The target, a YbaB/EbfC family DNA-binding protein from Streptosporangiaceae: MGDAPEARGKEQPVYNLDADPANWREGDLERDAERAAKIMAWVEEARDELESIVGEGEAGEGQIKVTTTADGLVRDVVVTRRAMRLDSRTLAEQLLLAVGRAQDDAERRGRAMLDEALGEVLPPGTLDLGVVEEEQGRLLRLFERP

The starting design, an 86-residue minibinder: SPPDSPVGRMLAAIERAAALFLAESILDHLDRAGGRLEEQKRIVAVFVQHRKVFARQPEIAEFLRGRLRAAFESPEQFERVLRAAE

The two are predicted to dock like this:
Amino acid sequence: MGDAPEARGKEQPVYNLDADPANWREGDLERDAERAAKIMAWVEEARDELESIVGEGEAGEGQIKVTTTADGLVRDVVVTRRAMRLDSRTLAEQLLLAVGRAQDDAERRGRAMLDEALGEVLPPGTLDLGVVEEEQGRLLRLFERP
Amino acid sequence: SPPDSPVGRMLAAIERAAALFLAESILDHLDRAGGRLEEQKRIVAVFVQHRKVFARQPEIAEFLRGRLRAAFESPEQFERVLRAAE
């Protein structure tokens, strides 16, 4: 069932999104569509920026360095000649540590990118895991409309 | 497999929310149109003009297309309106 007739936003909605999507409506179809299109443009730009993120991690006193993608996929591993003097168990342990650090760094950089690019647009807590759960219910209700 | 990062999931959720928002607006306006042809044409034009909103939500786009088609007197009338909007 629909909410109150519509939420009325007087501000620039793309950059000040309410946590509840039902409040995004402005009362006419063309404006609603323009708002959705601006949100989509923003999402595509954010995705492009995520592709540039490289996570960095090191171990073995800097002699083992790992890079990852934003999703934590290992891209590169550098082991110096000095690190090759470690016994194999220690080398493996330090490598795994460097990978984990790179993955953590990628996640941190991704969050920072999101906060920086959106910090003037989306306040913290505007879109969270509750939005994900809520969208599932909304999708079902959409398909069940008479 | 889908991205599992918190940031990736958040972006995907925003994308789906935008598609659902527009879909609900389209359907609400279709209901209000009450079978009036000029309003139906206007709604189809918006759907076509903004189809990129549904690019990664094909099930929503297919559902909307079906509901729009059903609002017209015939599939042929819908197809003419759709082509004119492109």

The site was mostly helical, and the binder's helix 1 covered much of it. Early in that helix, V7, L11 and I14 met a largely hydrophobic patch that included target W42, V43, L50 and L114. Further along, binder F21 lay among target W24, R25, D32, R35 and A36, while acidic side chains paired with target arginines. Binder helix 2 ran beside target L29 to M40, and helix 3 met the target's C-terminal end.

All structures and outcomes here were computed predictions, with no experimental check.

## Mutant 1: A12E

Binder A12, in helix 1, only grazed target R47. With glutamate in its place, the prediction was that binding stayed flat.

The new side chain also just grazed R47, forming no salt bridge despite the opposite charge, and binder L20 lost its packing against target E135. Proximity alone was apparently too little to make a useful ion pair. The starting design was kept.

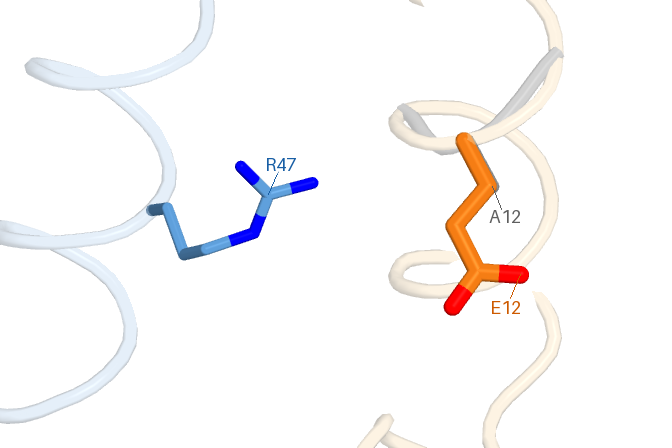
Binder A12E beside target R47, with the old side chain gray, the new one orange and the target blue. The close-ups each come from a single predicted structure, whose polar contacts are dashed; the discussion ignores those that don't recur across predictions.

## Mutant 2: H50N

In helix 2, binder H50 rested against target A33. The H50N mutant and the starting design were predicted to bind about equally.

The smaller asparagine brushed target A33 and A37, and binder L11 lost contact with target L50. The histidine ring's packing probably contributed little, and the substitution was set aside.

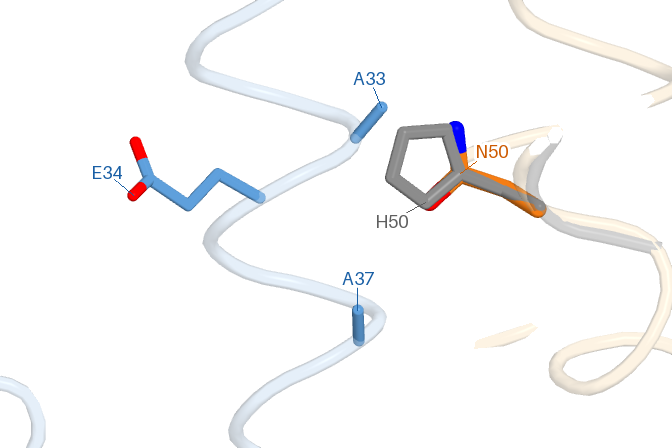
Binder H50N with target A33, E34 and A37.

## Mutant 3: A17Q

Binder A17, in helix 1, made glancing contact with target P21, W24, E135 and R138. With A17Q, the modelled association seemed to hold.

Glutamine reached far enough to pack against E135. That gain may have been offset by the cost of restraining a flexible polar side chain and removing some of its water. Alanine stayed.

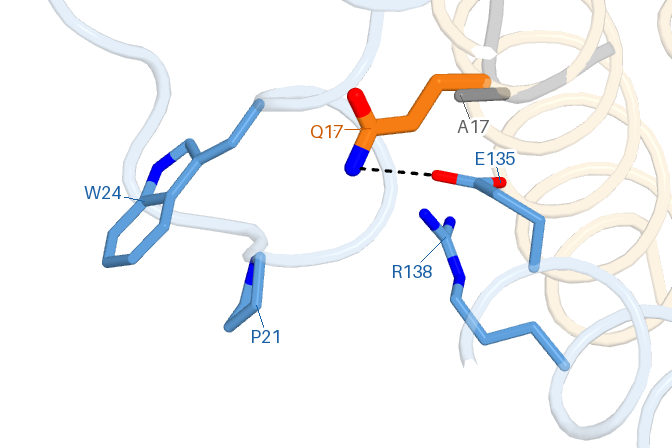
Binder A17Q among target P21, W24, E135 and R138.

## Mutant 4: P6N

Near the start of helix 1, binder P6 leaned on target E107. When asparagine was tried there, binding held steady in the model.

N6 had no persistent contact with the target, which suggested that the proline's packing was dispensable. The substitution was not carried forward.

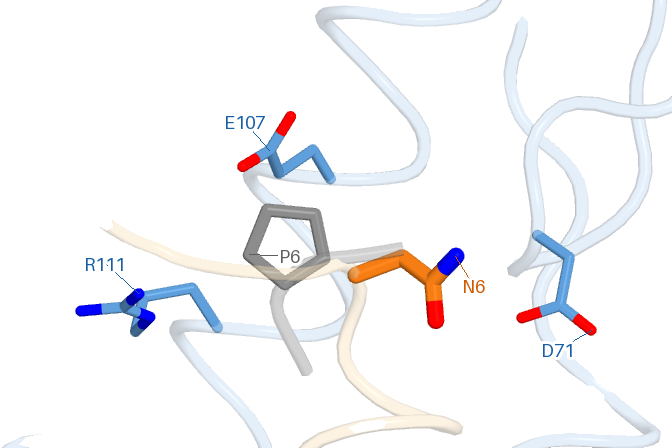
Binder P6N near target D71, E107 and R111.

## Mutant 5: I43M

Binder I43, in helix 2, made a hydrophobic contact with target L29. I43M was expected to leave the binder on par with the starting design.

Methionine kept that contact, so either nonpolar side chain seemed adequate. Elsewhere, binder H29 gained a hydrogen bond to the backbone of target G27, while binder L11, V46 and R67 lost contacts with target L50, E30 and P146, respectively. Isoleucine was retained.

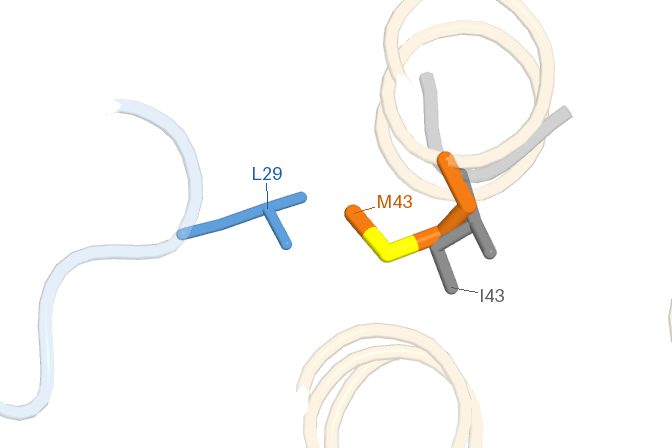
Binder I43M beside target L29.

## Mutant 6: E59F

In helix 3, binder E59 lay against target F143. After its replacement by phenylalanine, predicted engagement was comparable to that of the starting design.

Aromatic rings can pack well together, but F59 hardly touched F143, perhaps because the helix pointed it unfavorably. A new salt bridge between binder E24 and target R25 brought no evident advantage, and E59 stayed.

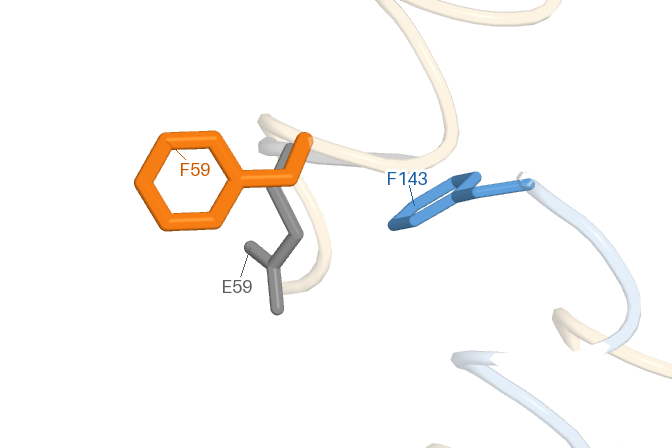
Binder E59F beside target F143.

## Mutant 7: L20F

Binder L20, midway along helix 1, nestled among target E135, R138, L139 and L142. For L20F, the computed call was essentially unchanged binding.

The ring kept L139 but otherwise met different target residues: Q136, L140 and F143. Other contacts shifted too, with binder R16 moving its packing from target E135 to Q136 and binder A23 leaving target L142. This looked like a trade between similarly useful arrangements, and leucine remained.

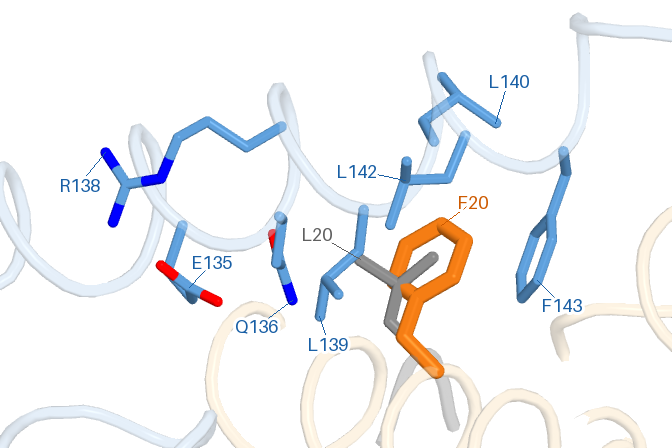
Binder L20F with target E135, Q136, R138, L139, L140, L142 and F143.

## Mutant 8: R56N

Binder R56, in a loop, pressed against target R47, bringing positive charges close together. Set against the starting design, the R56N mutant was predicted to bind much the same.

Asparagine only skimmed R47. Any relief from repulsion may have been cancelled by the lost packing, or both effects may have been small. The starting design was still the best design so far.

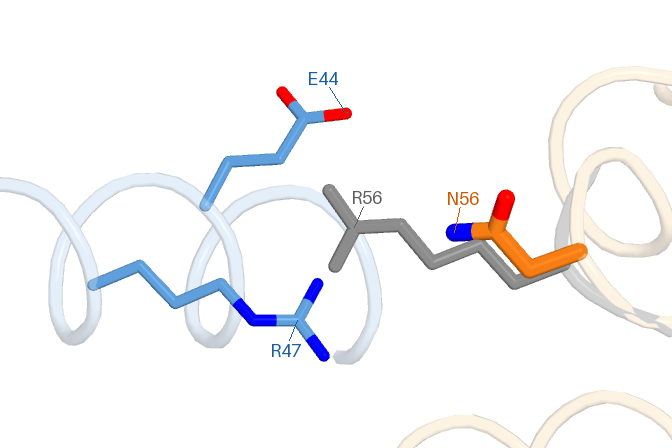
Binder R56N near target E44 and R47.

## Mutant 9: V7A

Binder V7, early in helix 1, sat against target L50, G110, R111 and L114. With V7A, the modelled association seemed to improve.

Alanine kept L50, G110 and L114 while giving up R111. Binder M10 and I60 gained packing against target D128 and F143, respectively. Meanwhile, binder A23 left target L142, and binder L27 and D28 lost their contacts with target R145.

Because glycine has no side chain, a helix surface like that around G110 lets a partner approach closely, and a methyl group plausibly fitted there better than branched valine. V7A became the best design so far and was carried forward.

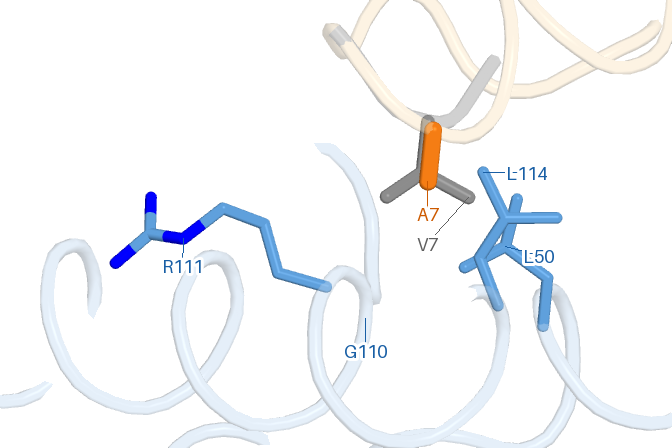
Binder V7A among target L50, G110, R111 and L114.

## Mutant 10: F63Y

In the V7A design, binder F63 of helix 3 lay against target F143. Tyrosine was tried, and computed binding held steady.

The ring kept its packing, and the tyrosine added a hydrogen bond to the backbone of F143. Binder E24 exchanged its salt bridge with target R138 for packing against target L142. An interface hydrogen bond often just replaces one to water, which might explain the lack of gain. F63 was kept.

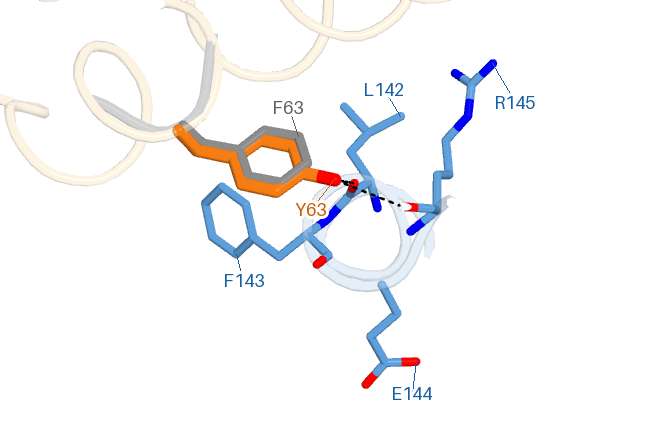
Binder F63Y with target L142, F143, E144 and R145.

## Mutant 11: R42A

Binder R42, in helix 2, packed against target E30 and formed a salt bridge with it. In predicted binding, R42A was level with the best design so far.

Alanine touched target E26 instead. Among other shifts, binder L27 and D28 regained target R145, while binder F21 lost target W24. The E30 salt bridge was presumably either modest in value or compensated for. The substitution was not adopted.

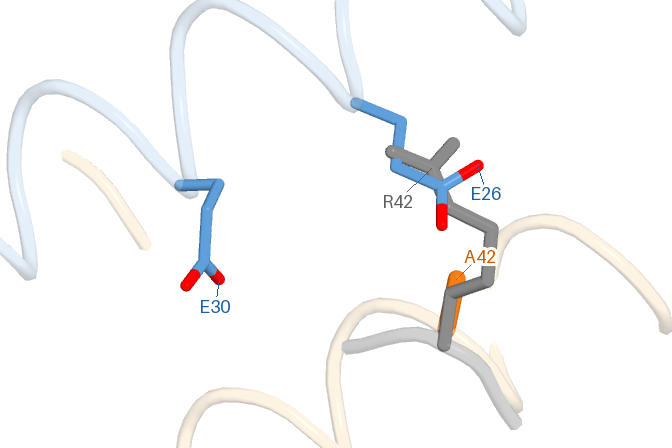
Binder R42A near target E26 and E30.

## Mutant 12: I60L

In helix 3, binder I60 contacted target L139 and F143. Changing it to leucine left modelled engagement comparable to that of the best design so far.

Leucine, equal in size but differently branched, kept L139 and lost F143. The exact shape of this hydrophobic side chain seemed to matter little, and isoleucine stayed.

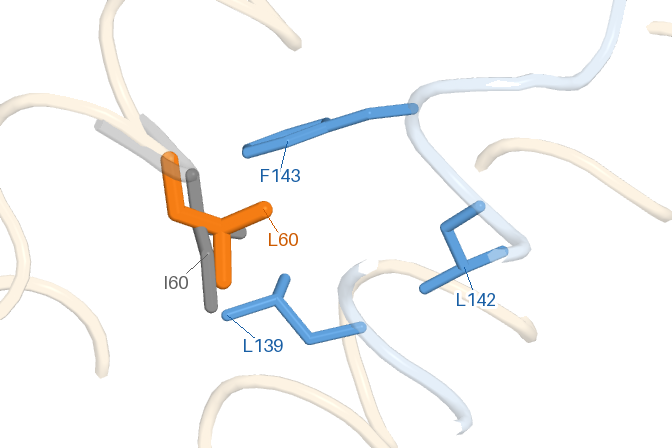
Binder I60L with target L139, L142 and F143.

## Mutant 13: L20E

Binder L20 still lay among target E135, R138, L139 and L142 when it was replaced by glutamate. The prediction for L20E was flat binding.

E20 made only a faint contact with L139 and no salt bridge to R138. Binder A17 also lost target P21, and binder F21 lost target R25 and A36. The contacts did not explain why these losses were tolerated. Together with L20F, the result suggested a permissive position, and leucine was retained.

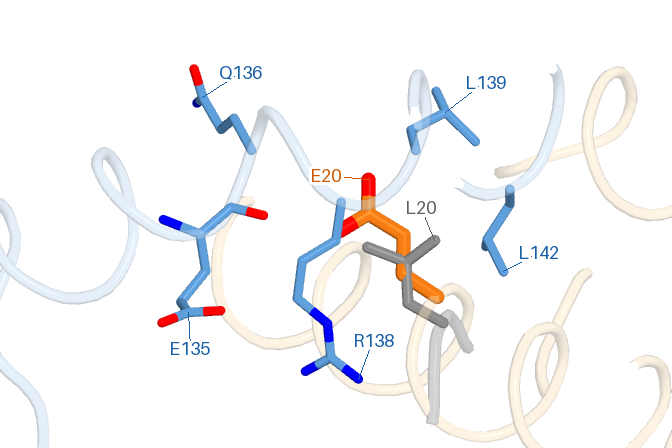
Binder L20E with target E135, Q136, R138, L139 and L142.

## Mutant 14: P6M

Binder P6, resting on target E107, was changed to methionine. This mutant and the best design so far were computed to bind about equally.

M6 hydrogen-bonded to E107 through its backbone, possibly using the amide hydrogen that proline lacks. Binder R16 gained a salt bridge with target E135, among other shifts. As with P6N, side-chain identity appeared unimportant here, and proline stayed.

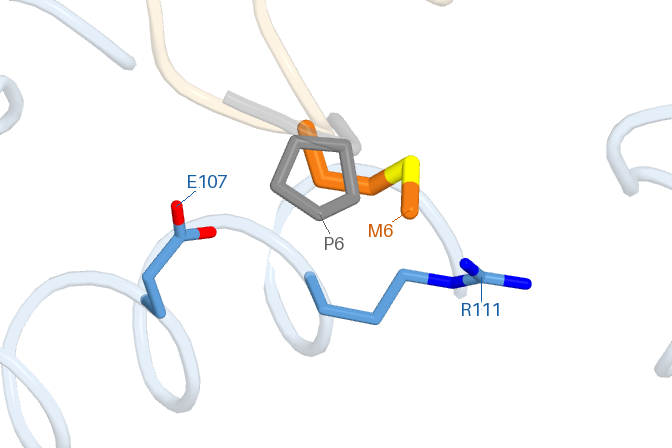
Binder P6M near target E107 and R111.

## Mutant 15: L27Y

Late in helix 1, binder L27 only brushed target L142 in the V7A design. With L27Y, the predicted association seemed to hold.

Tyrosine reached target F143, as did binder A23, and binder R16 and L20 picked up target L140. However, binder E24 lost its salt bridge with target R138, and binder A17 left target P21. Gains and losses may have balanced, and the substitution was set aside.

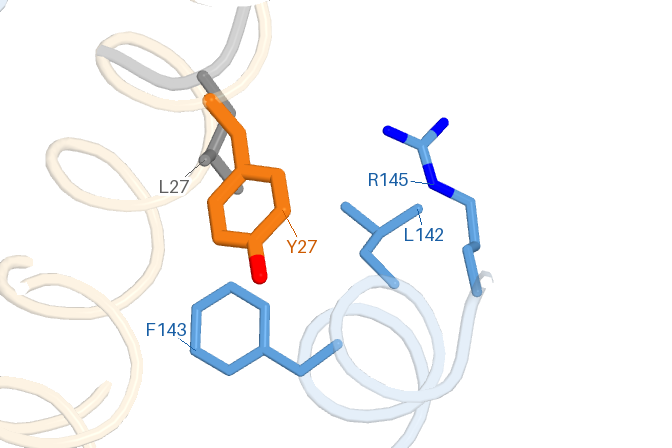
Binder L27Y with target L142, F143 and R145.

## Mutant 16: M10K

Binder M10, a helical turn beyond A7, packed against target L114, L127 and D128. When lysine was tried, binding rose in the model.

K10 kept only L114, a contact that suited its hydrocarbon stem. Binder A23 regained target L142, and binder L27 and D28 recovered their packing and salt bridge, respectively, with target R145. Binder I14 lost target L127, and binder I60 lost target F143.

Lysine formed no salt bridge with D128, so direct charge pairing did not explain the result. It may have suited the acidic surroundings at longer range, or let helix 1 settle better at its far end. M10K was kept.

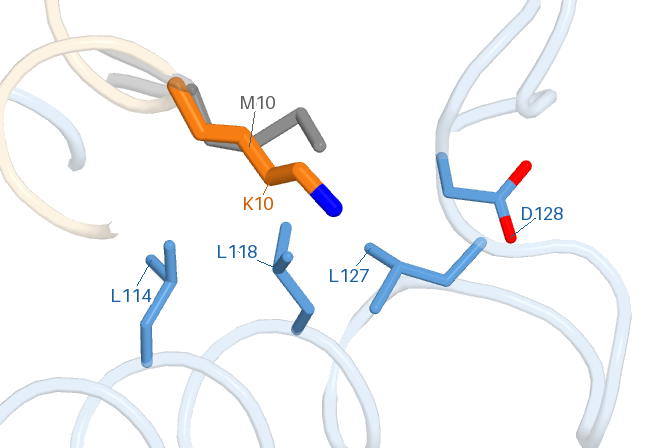
Binder M10K with target L114, L118, L127 and D128.

## The resulting design

The best design overall, V7A+M10K, had a confidently modelled interface and was predicted to bind better than the start.

Its sequence: SPPDSPAGRKLAAIERAAALFLAESILDHLDRAGGRLEEQKRIVAVFVQHRKVFARQPEIAEFLRGRLRAAFESPEQFERVLRAAE

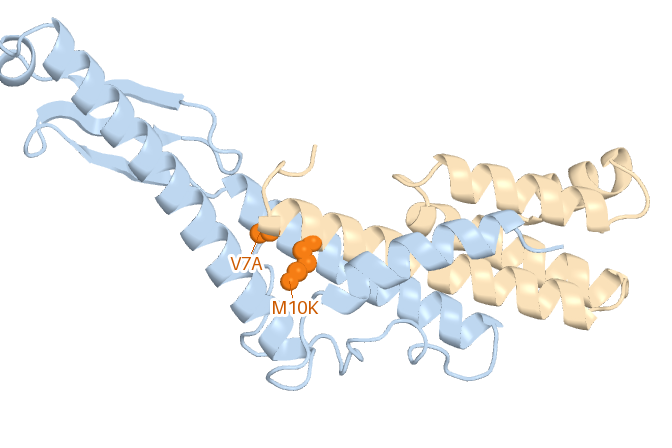
The whole final complex, with the target pale blue, the binder pale orange and the V7A+M10K side chains as orange spheres.

## What this target wanted

The predictions favored a small side chain at binder position 7, facing target L50, G110 and L114. With that alanine present, they favored lysine over methionine at position 10, beside target L114.

Helix 1 carried most of the interface. Hydrophobic binder L11 and I14 covered the patch around target W42, and aromatic binder F21 lay between target W24 and the helix bearing R35. Acidic binder E15, E24, D28 and D31 paired with target R47, R138, R25 and R145, and binder S25 hydrogen-bonded to target D32. None of these binder residues was substituted, so the case for keeping their chemistry rested on modelled contacts alone.

Binder positions 6, 12, 17, 20, 27, 42, 43, 50, 56, 59, 60 and 63 accepted the substitutions tried without a clear predicted change. The predictions favored avoiding valine's extra bulk at position 7, and gave no support for adding an aromatic ring, a hydrogen bond or an opposite charge merely because a possible partner lay nearby.